Designing a minibinder against Amycolatopsis archease

The target is archease from Amycolatopsis, or possibly one domain of it: MGRSGQGPVLKQNARGARRVVHDADLRIEAWGPTREACLAEAVRALVESFVRARPTGVCAAWWFEAGGSTGGSVLVALLDGVVAMMRTRSRIPVTVEGVVVDGSMVGLRCQITDLGAVIPAGAIPKGVSRREVRCERTERGWRCAARIDV

The starting minibinder is: MFFEAVIEVFDELVKKTGSEDFRFRIYYNDDDDTMYVIVRNEKTGKTYRYLIYDEDDEYKPELIEEKN

Here is the predicted structure of the unmutated complex.
């Protein structure tokens, strides 16, 4: 649980994400008015961590469903699934939309492009730490956090 | 890491089927540190269920069900 320092309620957009580098790891924090929007922002932040410029070309669509025993577990399933798909298909999400499926499952709808069509800023992340992962409802919507192994 | 085991599942299925047209559902159970990966071949409708679990500090994928 984070304590003091940041005024948690002031001046945040309805959705967004930020990335913080620490000890060669990357920490992602994301938020949104719904759980699926918050999770989608986390995926966008993950992709943006290693892509310098986004291409305009789209070559396909991609659908993926993630769930888990806790809010943090959903985020683990989602982000590790995205990393696996990027690495196995040599493709990256260009657009990301979170979709309600049912119960604890969240769908991710993406437009994707070939990895060779982007200018990289780094390597594709290796995965998500199962520690320090959260995705939870707040008074204003939803917030999640994860540490990414790079 | 789970993603390495998920990659292993995907690579195996591509090699076995000759197709990359798969739909995925991934569920992570924090209680016992396991992950279910359910994969559907979109062209044939055939489904595969894998369990990924930690054995000796290495995540292992195991095919536990194949249907259709």
């Amino acid at each position: 649980m984070g304590r003091s320092g940041q005024g948690p309620v002031l001046k945040q957009n309805a959705r967004g994400a930020r990335r913080v580098v620490h000890d060669a790891d990357l920490r992602i924090e994301a938020w949104g008015p719904t759980r699926e929007a918050c999770l989608a922002e986390a995926v966008r932040a993950l992709v943006e961590s290693f892509v310098r410029a986004r291409p305009t070309g789209v070559c396909a669509a991609w659908w993926f469903e993630a769930g888990g025993s806790t809010g943090g577990s959903v985020l683990v399933a989602l982000l590790d699934g995205v990393v696996a798909m990027m690495r196995t298909r040599s493709r990256i999400p260009v657009t990301v939309e979170g979709v309600v499926v049912d119960g604890s499952m969240v769908g991710l709808r993406c437009q994707i492009t070939d990895l060779g069509a982007v200018i990289p800023a780094g390597a594709i992340p290796k995965g998500v730490s199962r520690r320090e992962v959260r995705c939870e409802r707040t008074e204003r919507g939803w917030r999640c956090a994860a540490r990414i192994d790079v | 890491m789970f993603f390495e085991a998920v990659i292993e599942v995907f690579d195996e299925l591509v090699k076995k089927t000759g197709s990359e047209d798969f739909r995925f559902r991934i569920y992570y159970n924090d209680d016992d540190d396991t992950m279910y990966v359910i994969v559907r071949n979109e062209k044939t409708g055939k489904t595969y269920r894998y369990l990924i679990y930690d054995e000796d500090d290495e995540y292992k994928p195991e095919l536990i069900e194949e249907k259709n």

Every structure and every effect described here comes from a computed prediction of the interface, not from measurement.

Trial 1 changes the binder from M to F at position 1 and from I to M at position 26. M1 touches target G127, while I26, in the first strand, rests against target F64 and A77 and pairs its backbone with E65 and G67. With these substitutions, the target is predicted to find the binder an essentially unchanged partner. F1 additionally reaches target K126 and M26 reaches target G81, with the strand pairing intact. The extra contacts seem to add little, and the starting design is retained.

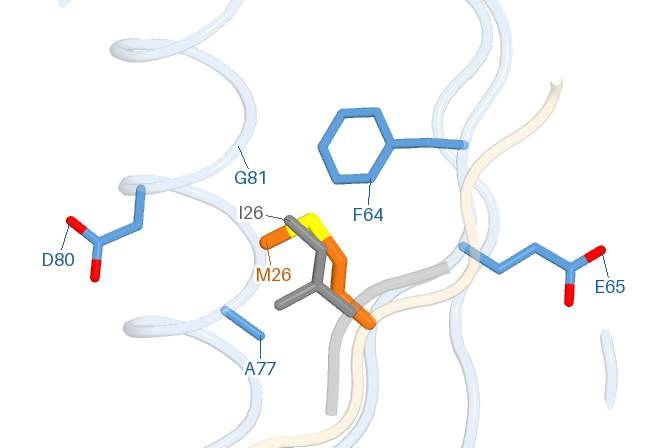
I to M at position 26, with the old side chain in gray, the new one in orange, and target F64, E65, A77, D80 and G81 in blue. The close-ups each come from a single predicted structure, whose polar contacts are dashed; the description keeps to bonds found in a majority of the models.

Trial 2 combines F to V at position 24 with D to E at position 30. F24 lies against target F64 and pairs with the backbone of E65, and the backbone of D30 hydrogen bonds to target S69. The modelled interface becomes neither stronger nor weaker. V24 preserves both interactions, and the longer E30 adds hydrogen bonds to target T70 and S73. Such bonds may gain little over bonds to water, though the two substitutions could also offset each other. Neither is kept.

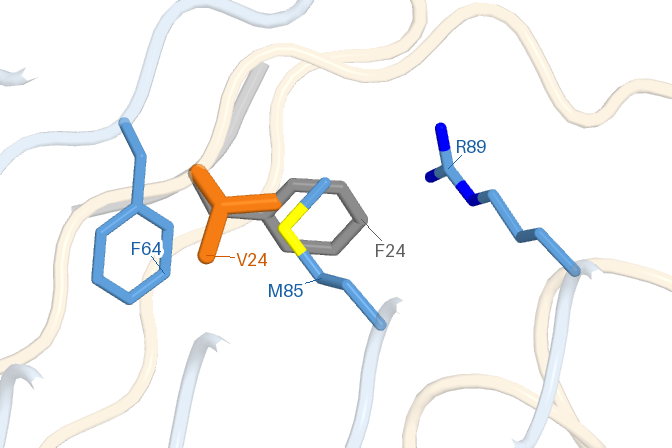
F to V at position 24, with target F64, M85 and R89.

Trial 3 substitutes F to W at position 10, in the first helix, where F10 touches target T88. In the prediction, the variant performs on par with the best design so far. The larger ring reaches target R89 as well as T88, but the backbone of binder E20 loses its hydrogen bond to R89. The site appears to accept extra bulk without rewarding it, and F10 stays.

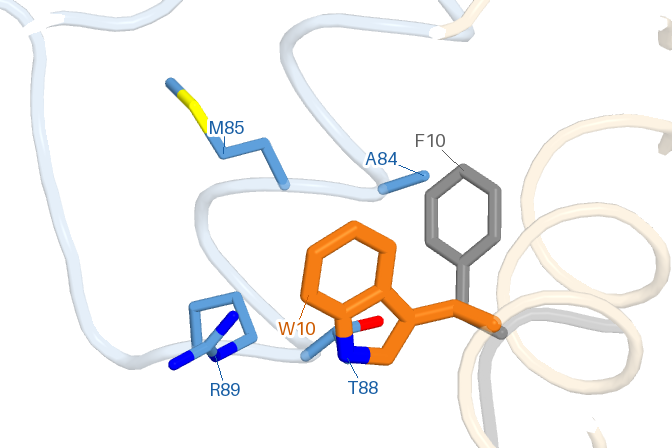
F to W at position 10, with target A84, M85, T88 and R89.

Trial 4 tests Y to K at position 27, in the first strand. Y27 lies over target G67 and G68 and hydrogen bonds to the backbone of G68 and S69. The substitution makes predicted binding far weaker. The variant cannot be placed reliably on the target, so its contacts are unknown. Glycines leave the backbone exposed as a flat surface, which a ring probably covers much better than a flexible, charged lysine. Y27 is retained.

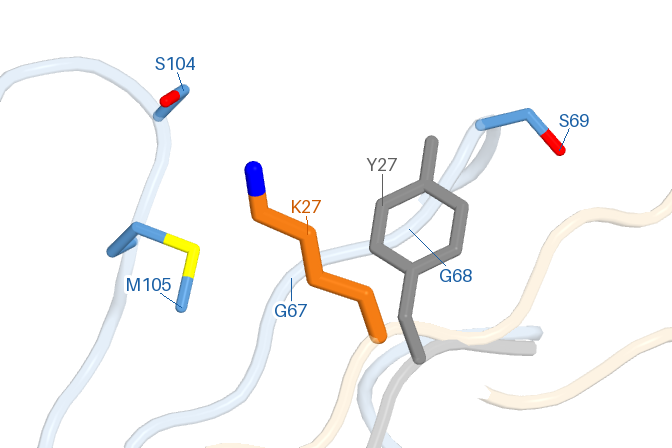
Y to K at position 27, with target G67, G68, S69, S104 and M105.

Trial 5 substitutes Y to L at position 27, replacing the same ring and its bonds to target G68 and S69. If this change is engineered into the binder, the target is expected to find it a much looser partner. L27 touches target G67 and M105 but gives up G68 and the hydrogen bonds, and binder E20 loses its bond to target R89. Hydrophobicity alone is apparently insufficient, which points to the flat ring, the hydroxyl or both. The leucine is discarded.

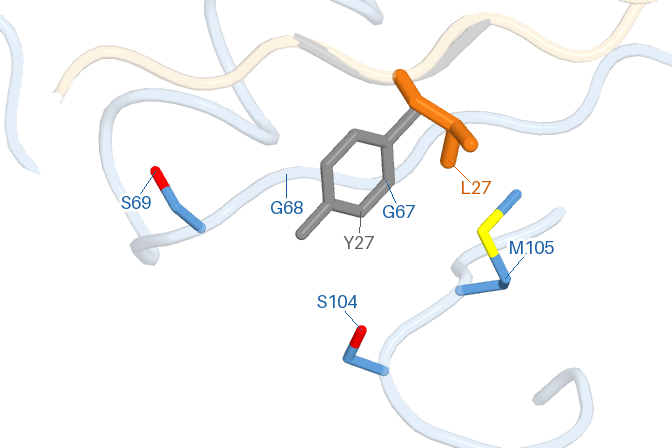
Y to L at position 27, with target G67, G68, S69, S104 and M105.

Trial 6 changes F to Q at position 3, where the first helix meets target D80, V83, R87 and K126. Under this substitution, the computed interface becomes stronger. Q3 loses R87, keeps the other neighbors and hydrogen bonds to the backbone of target K126, while binder D33 settles against target R130. This patch is largely charged, so an amide that can donate and accept hydrogen bonds plausibly suits it better than a nonpolar ring. Q3 is carried forward.

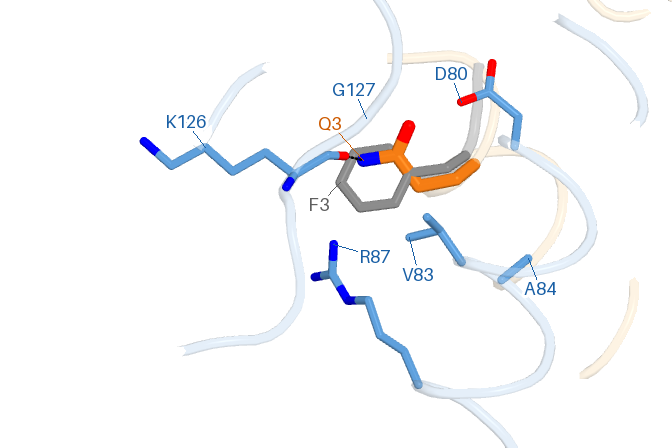
F to Q at position 3, with target D80, V83, A84, R87, K126 and G127.

Trial 7 introduces V to P at position 14, later in the first helix, where the valine has no lasting contact with the target. The variant is predicted to perform better than the best design so far. P14 now rests against target R89, although binder Q3 loses its bond to target K126, and binder V6 and D33 no longer pack against target A84 and R130, respectively. Proline restricts the backbone and often bends or ends a helix, so it may change how this one sits. The contacts alone do not explain the gain. P14 is kept alongside Q3.

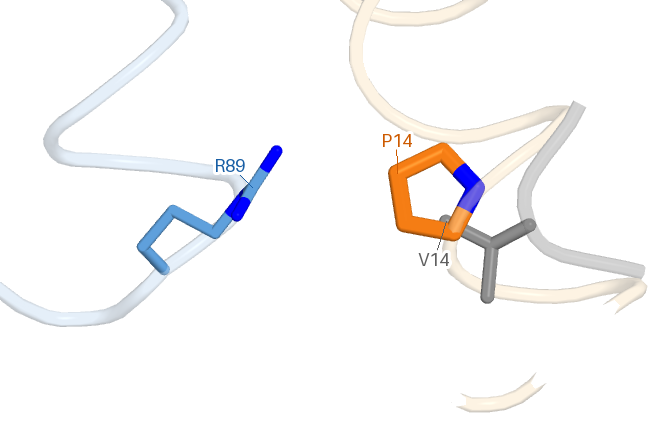
V to P at position 14, with target R89.

Trial 8 substitutes Y to F at position 59, in the fourth strand, removing the hydroxyl that hydrogen bonds to target R130. This leaves predicted binding about the same. F59 only grazes R130; elsewhere, binder V6 regains target A84 and binder I26 loses target F64. The hydrogen bond seems dispensable, but with nothing gained, Y59 stays.

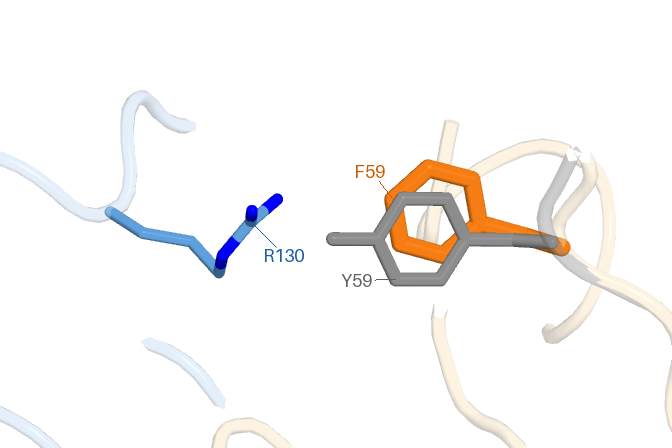
Y to F at position 59, with target R130.

Trial 9 changes E to S at position 20, a loop residue that now only brushes target R89. The target is expected to find this binder neither a tighter nor a looser partner. S20 has the same marginal contact, suggesting that the glutamate's charge contributes little. The substitution is not kept.

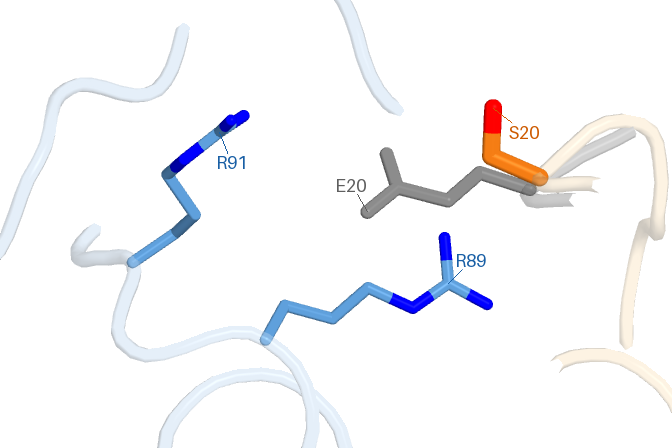
E to S at position 20, with target R89 and R91.

Trial 10 pairs M to R at position 1 with Y to F at position 27. M1 currently touches target K126, and Y27 covers target G67 and G68 and bonds to the G68 backbone. The predicted interface becomes neither stronger nor weaker. R1 makes no persistent contact, while F27 loses the hydrogen bond but lies across target G67, G68 and S69. Set beside lysine and leucine, this suggests that the aromatic ring matters more than the hydroxyl, although the change at position 1 could mask an effect. Neither substitution is adopted.

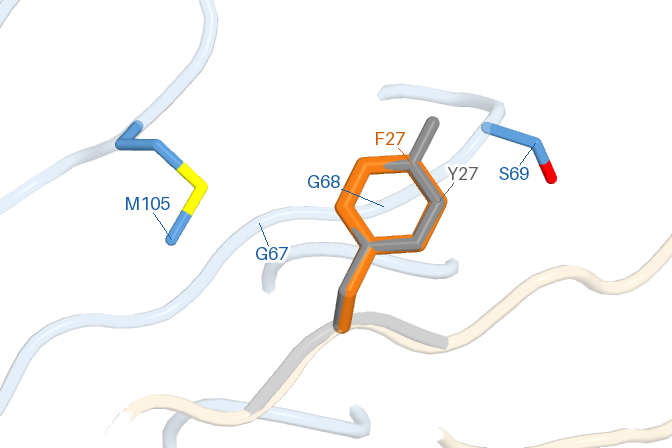
Y to F at position 27, with target G67, G68, S69 and M105.

Trial 11 tests F to L at position 10. In the best design so far, F10 sits against G81, A84 and M85 of the target helix. The modelled variant performs worse than that design. L10 loses this packing and instead makes a backbone hydrogen bond to target R89, while binder V6 picks up target A84. Since tryptophan is tolerated in an earlier background, the site probably needs a large aromatic side chain to fill the space beside the target's small glycine and alanine. F10 remains.

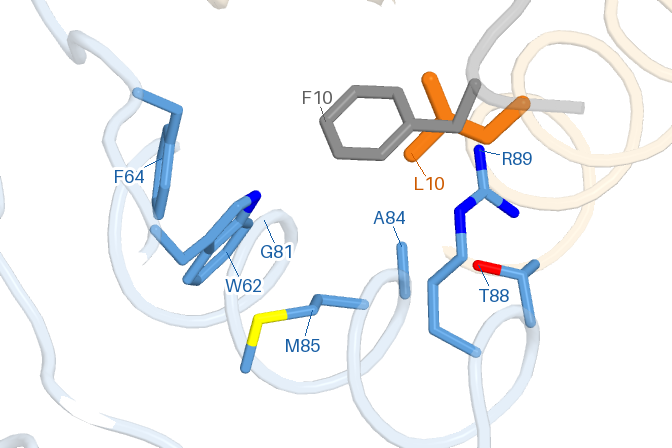
F to L at position 10, with target residues including G81, A84, M85, T88 and R89.

Trial 12 substitutes D to E at position 33, in the second strand, where D33 forms a salt bridge with target R130. The substitution makes no appreciable difference to computed binding. E33 forms the same bridge, presumably because the flexible arginine accommodates either length of acid. D33 stays.

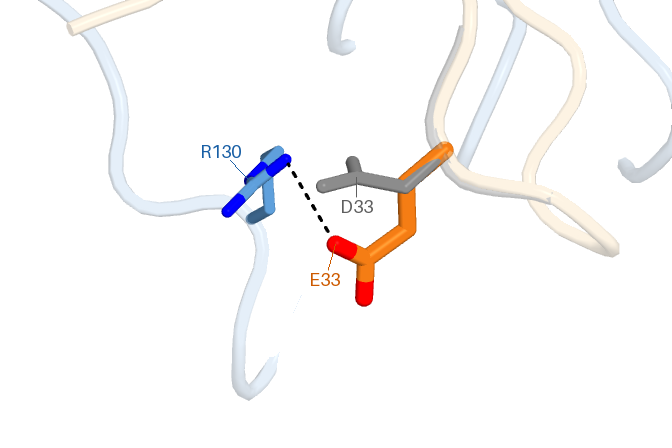
D to E at position 33, with target R130.

Trial 13 changes Q to F at position 3, restoring the starting residue with P14 present. Q3 now hydrogen bonds to the backbone of target D80 and touches D80, V83, K126 and G127. With phenylalanine back, the target is predicted to find the binder a looser partner. F3 keeps the other neighbors but loses both the bond and the packing at D80. Glutamine is thus favored in both backgrounds, each time bonding to the target backbone, which supports the inference that this site prefers a polar group. Q3 is retained.

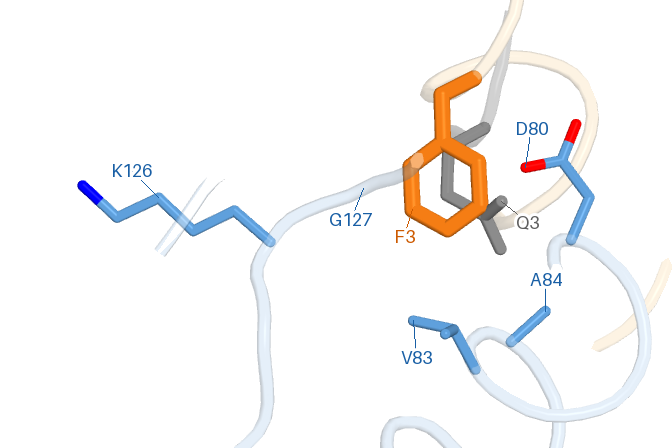
Q to F at position 3, with target D80, V83, A84, K126 and G127.

Trial 14 combines R to K at position 23 with I to G at position 26. R23, in a loop, leans on target W63, and I26 contacts target F64 and A77 while pairing with E65 and G67. Under these substitutions, the modelled interface becomes far weaker, and no dependable bound arrangement emerges. Glycine is the likelier cause, because it removes a hydrophobic side chain and makes a strand more flexible, whereas lysine conserves the charge. The trial does not separate the two, and both are dropped.

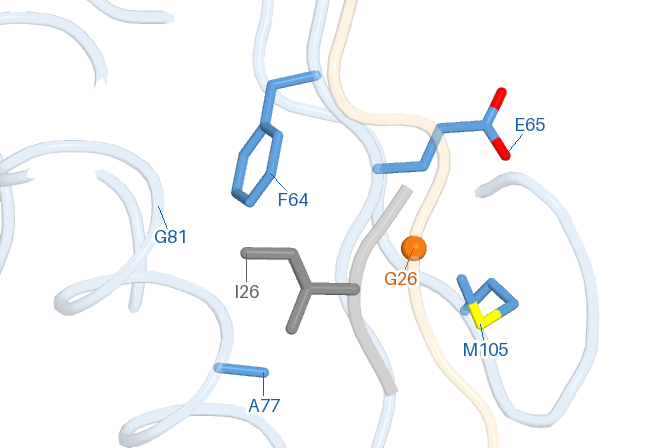
I to G at position 26, overlaid on the earlier design's pose, with target F64, E65, A77, G81 and M105.

Trial 15 introduces I to N at position 7 and F to P at position 22. I7, in the first helix, lies against target A84, R87 and T88, and F22, in a loop, has no consistent target contact. The variant is predicted to perform better than the best design so far. N7 only skims those same target residues, and P22 lightly touches target W63 and M85. The neighboring binder residue D21, however, now packs against and hydrogen bonds to target W62 and forms a salt bridge with target R91. Proline may hold the loop in a shape that presents D21, but neither substitution can be credited alone. Both are carried forward.

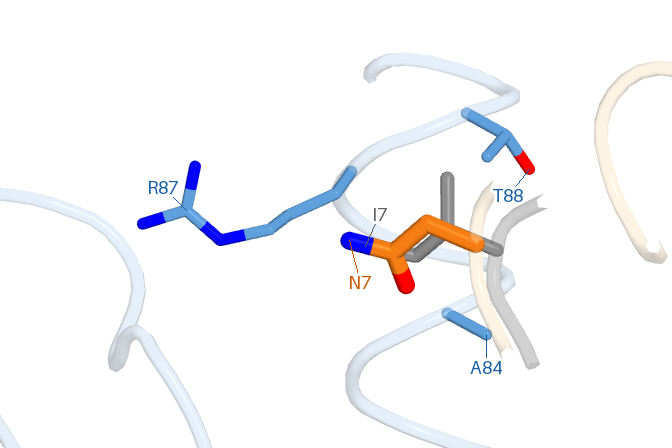
I to N at position 7, with target A84, R87 and T88.

Trial 16 substitutes R to Y at position 25, in the first strand. R25 lies against target E65 and M105 and forms a salt bridge with E65. The substitution leaves predicted binding essentially unchanged. Y25 touches both residues without the bridge, and binder Y27 loses its bond to target G68. Covering this surface may matter more than pairing charges. R25 stays.

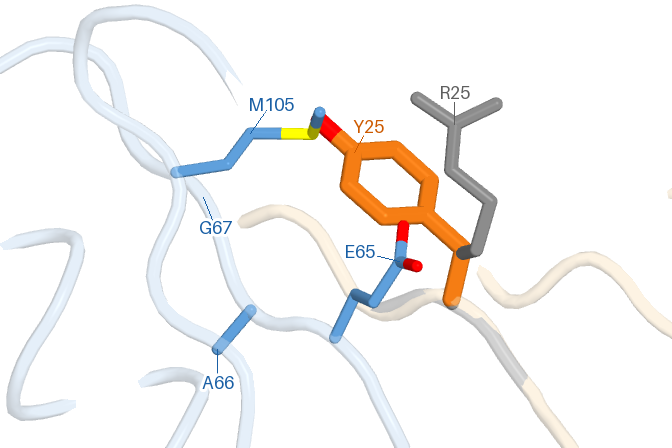
R to Y at position 25, with target E65, A66, G67 and M105.

The best design overall comes from trial 15 and is predicted to bind far better than the start, with a confidently modelled interface. It carries F to Q at position 3, I to N at position 7, V to P at position 14 and F to P at position 22.

Its sequence is: MFQEAVNEVFDELPKKTGSEDPRFRIYYNDDDDTMYVIVRNEKTGKTYRYLIYDEDDEYKPELIEEKN

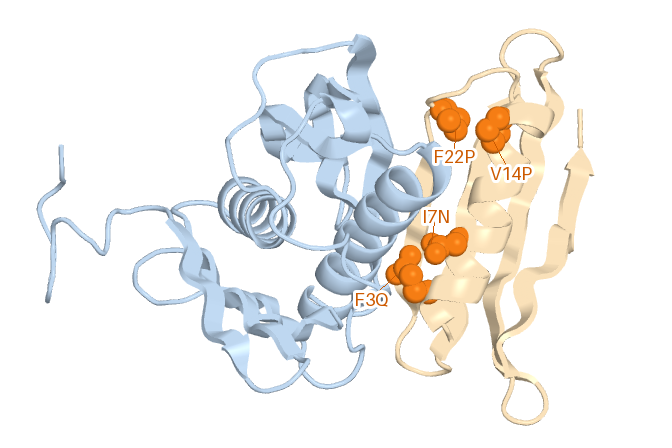
The whole final complex, with the target in pale blue, the binder in pale orange and the side chains that differ from the start as orange spheres.

Against this target, the predictions favor a binder strand whose positions 24, 26 and 28 pair with the backbone of target E65, G67 and S69. Hydrophobic side chains at positions 24 and 26 suit the surface around target F64 and A77, with some latitude in size, and position 27 needs an aromatic ring over target G67 and G68. In the binder's first helix, the predictions favor glutamine at position 3 near target D80, a large aromatic at position 10 against target A84 and M85, and proline at position 14 beside target R89.

Binder N7 and P22 are favored as a pair, with binder D21 engaging target W62 and R91. Either acid serves at position 33 opposite target R130, and the polar changes tried at positions 20, 25, 30 and 59 bring no predicted gain. The choices to avoid are lysine or leucine at position 27, leucine at position 10, phenylalanine at position 3 and, probably, glycine at position 26.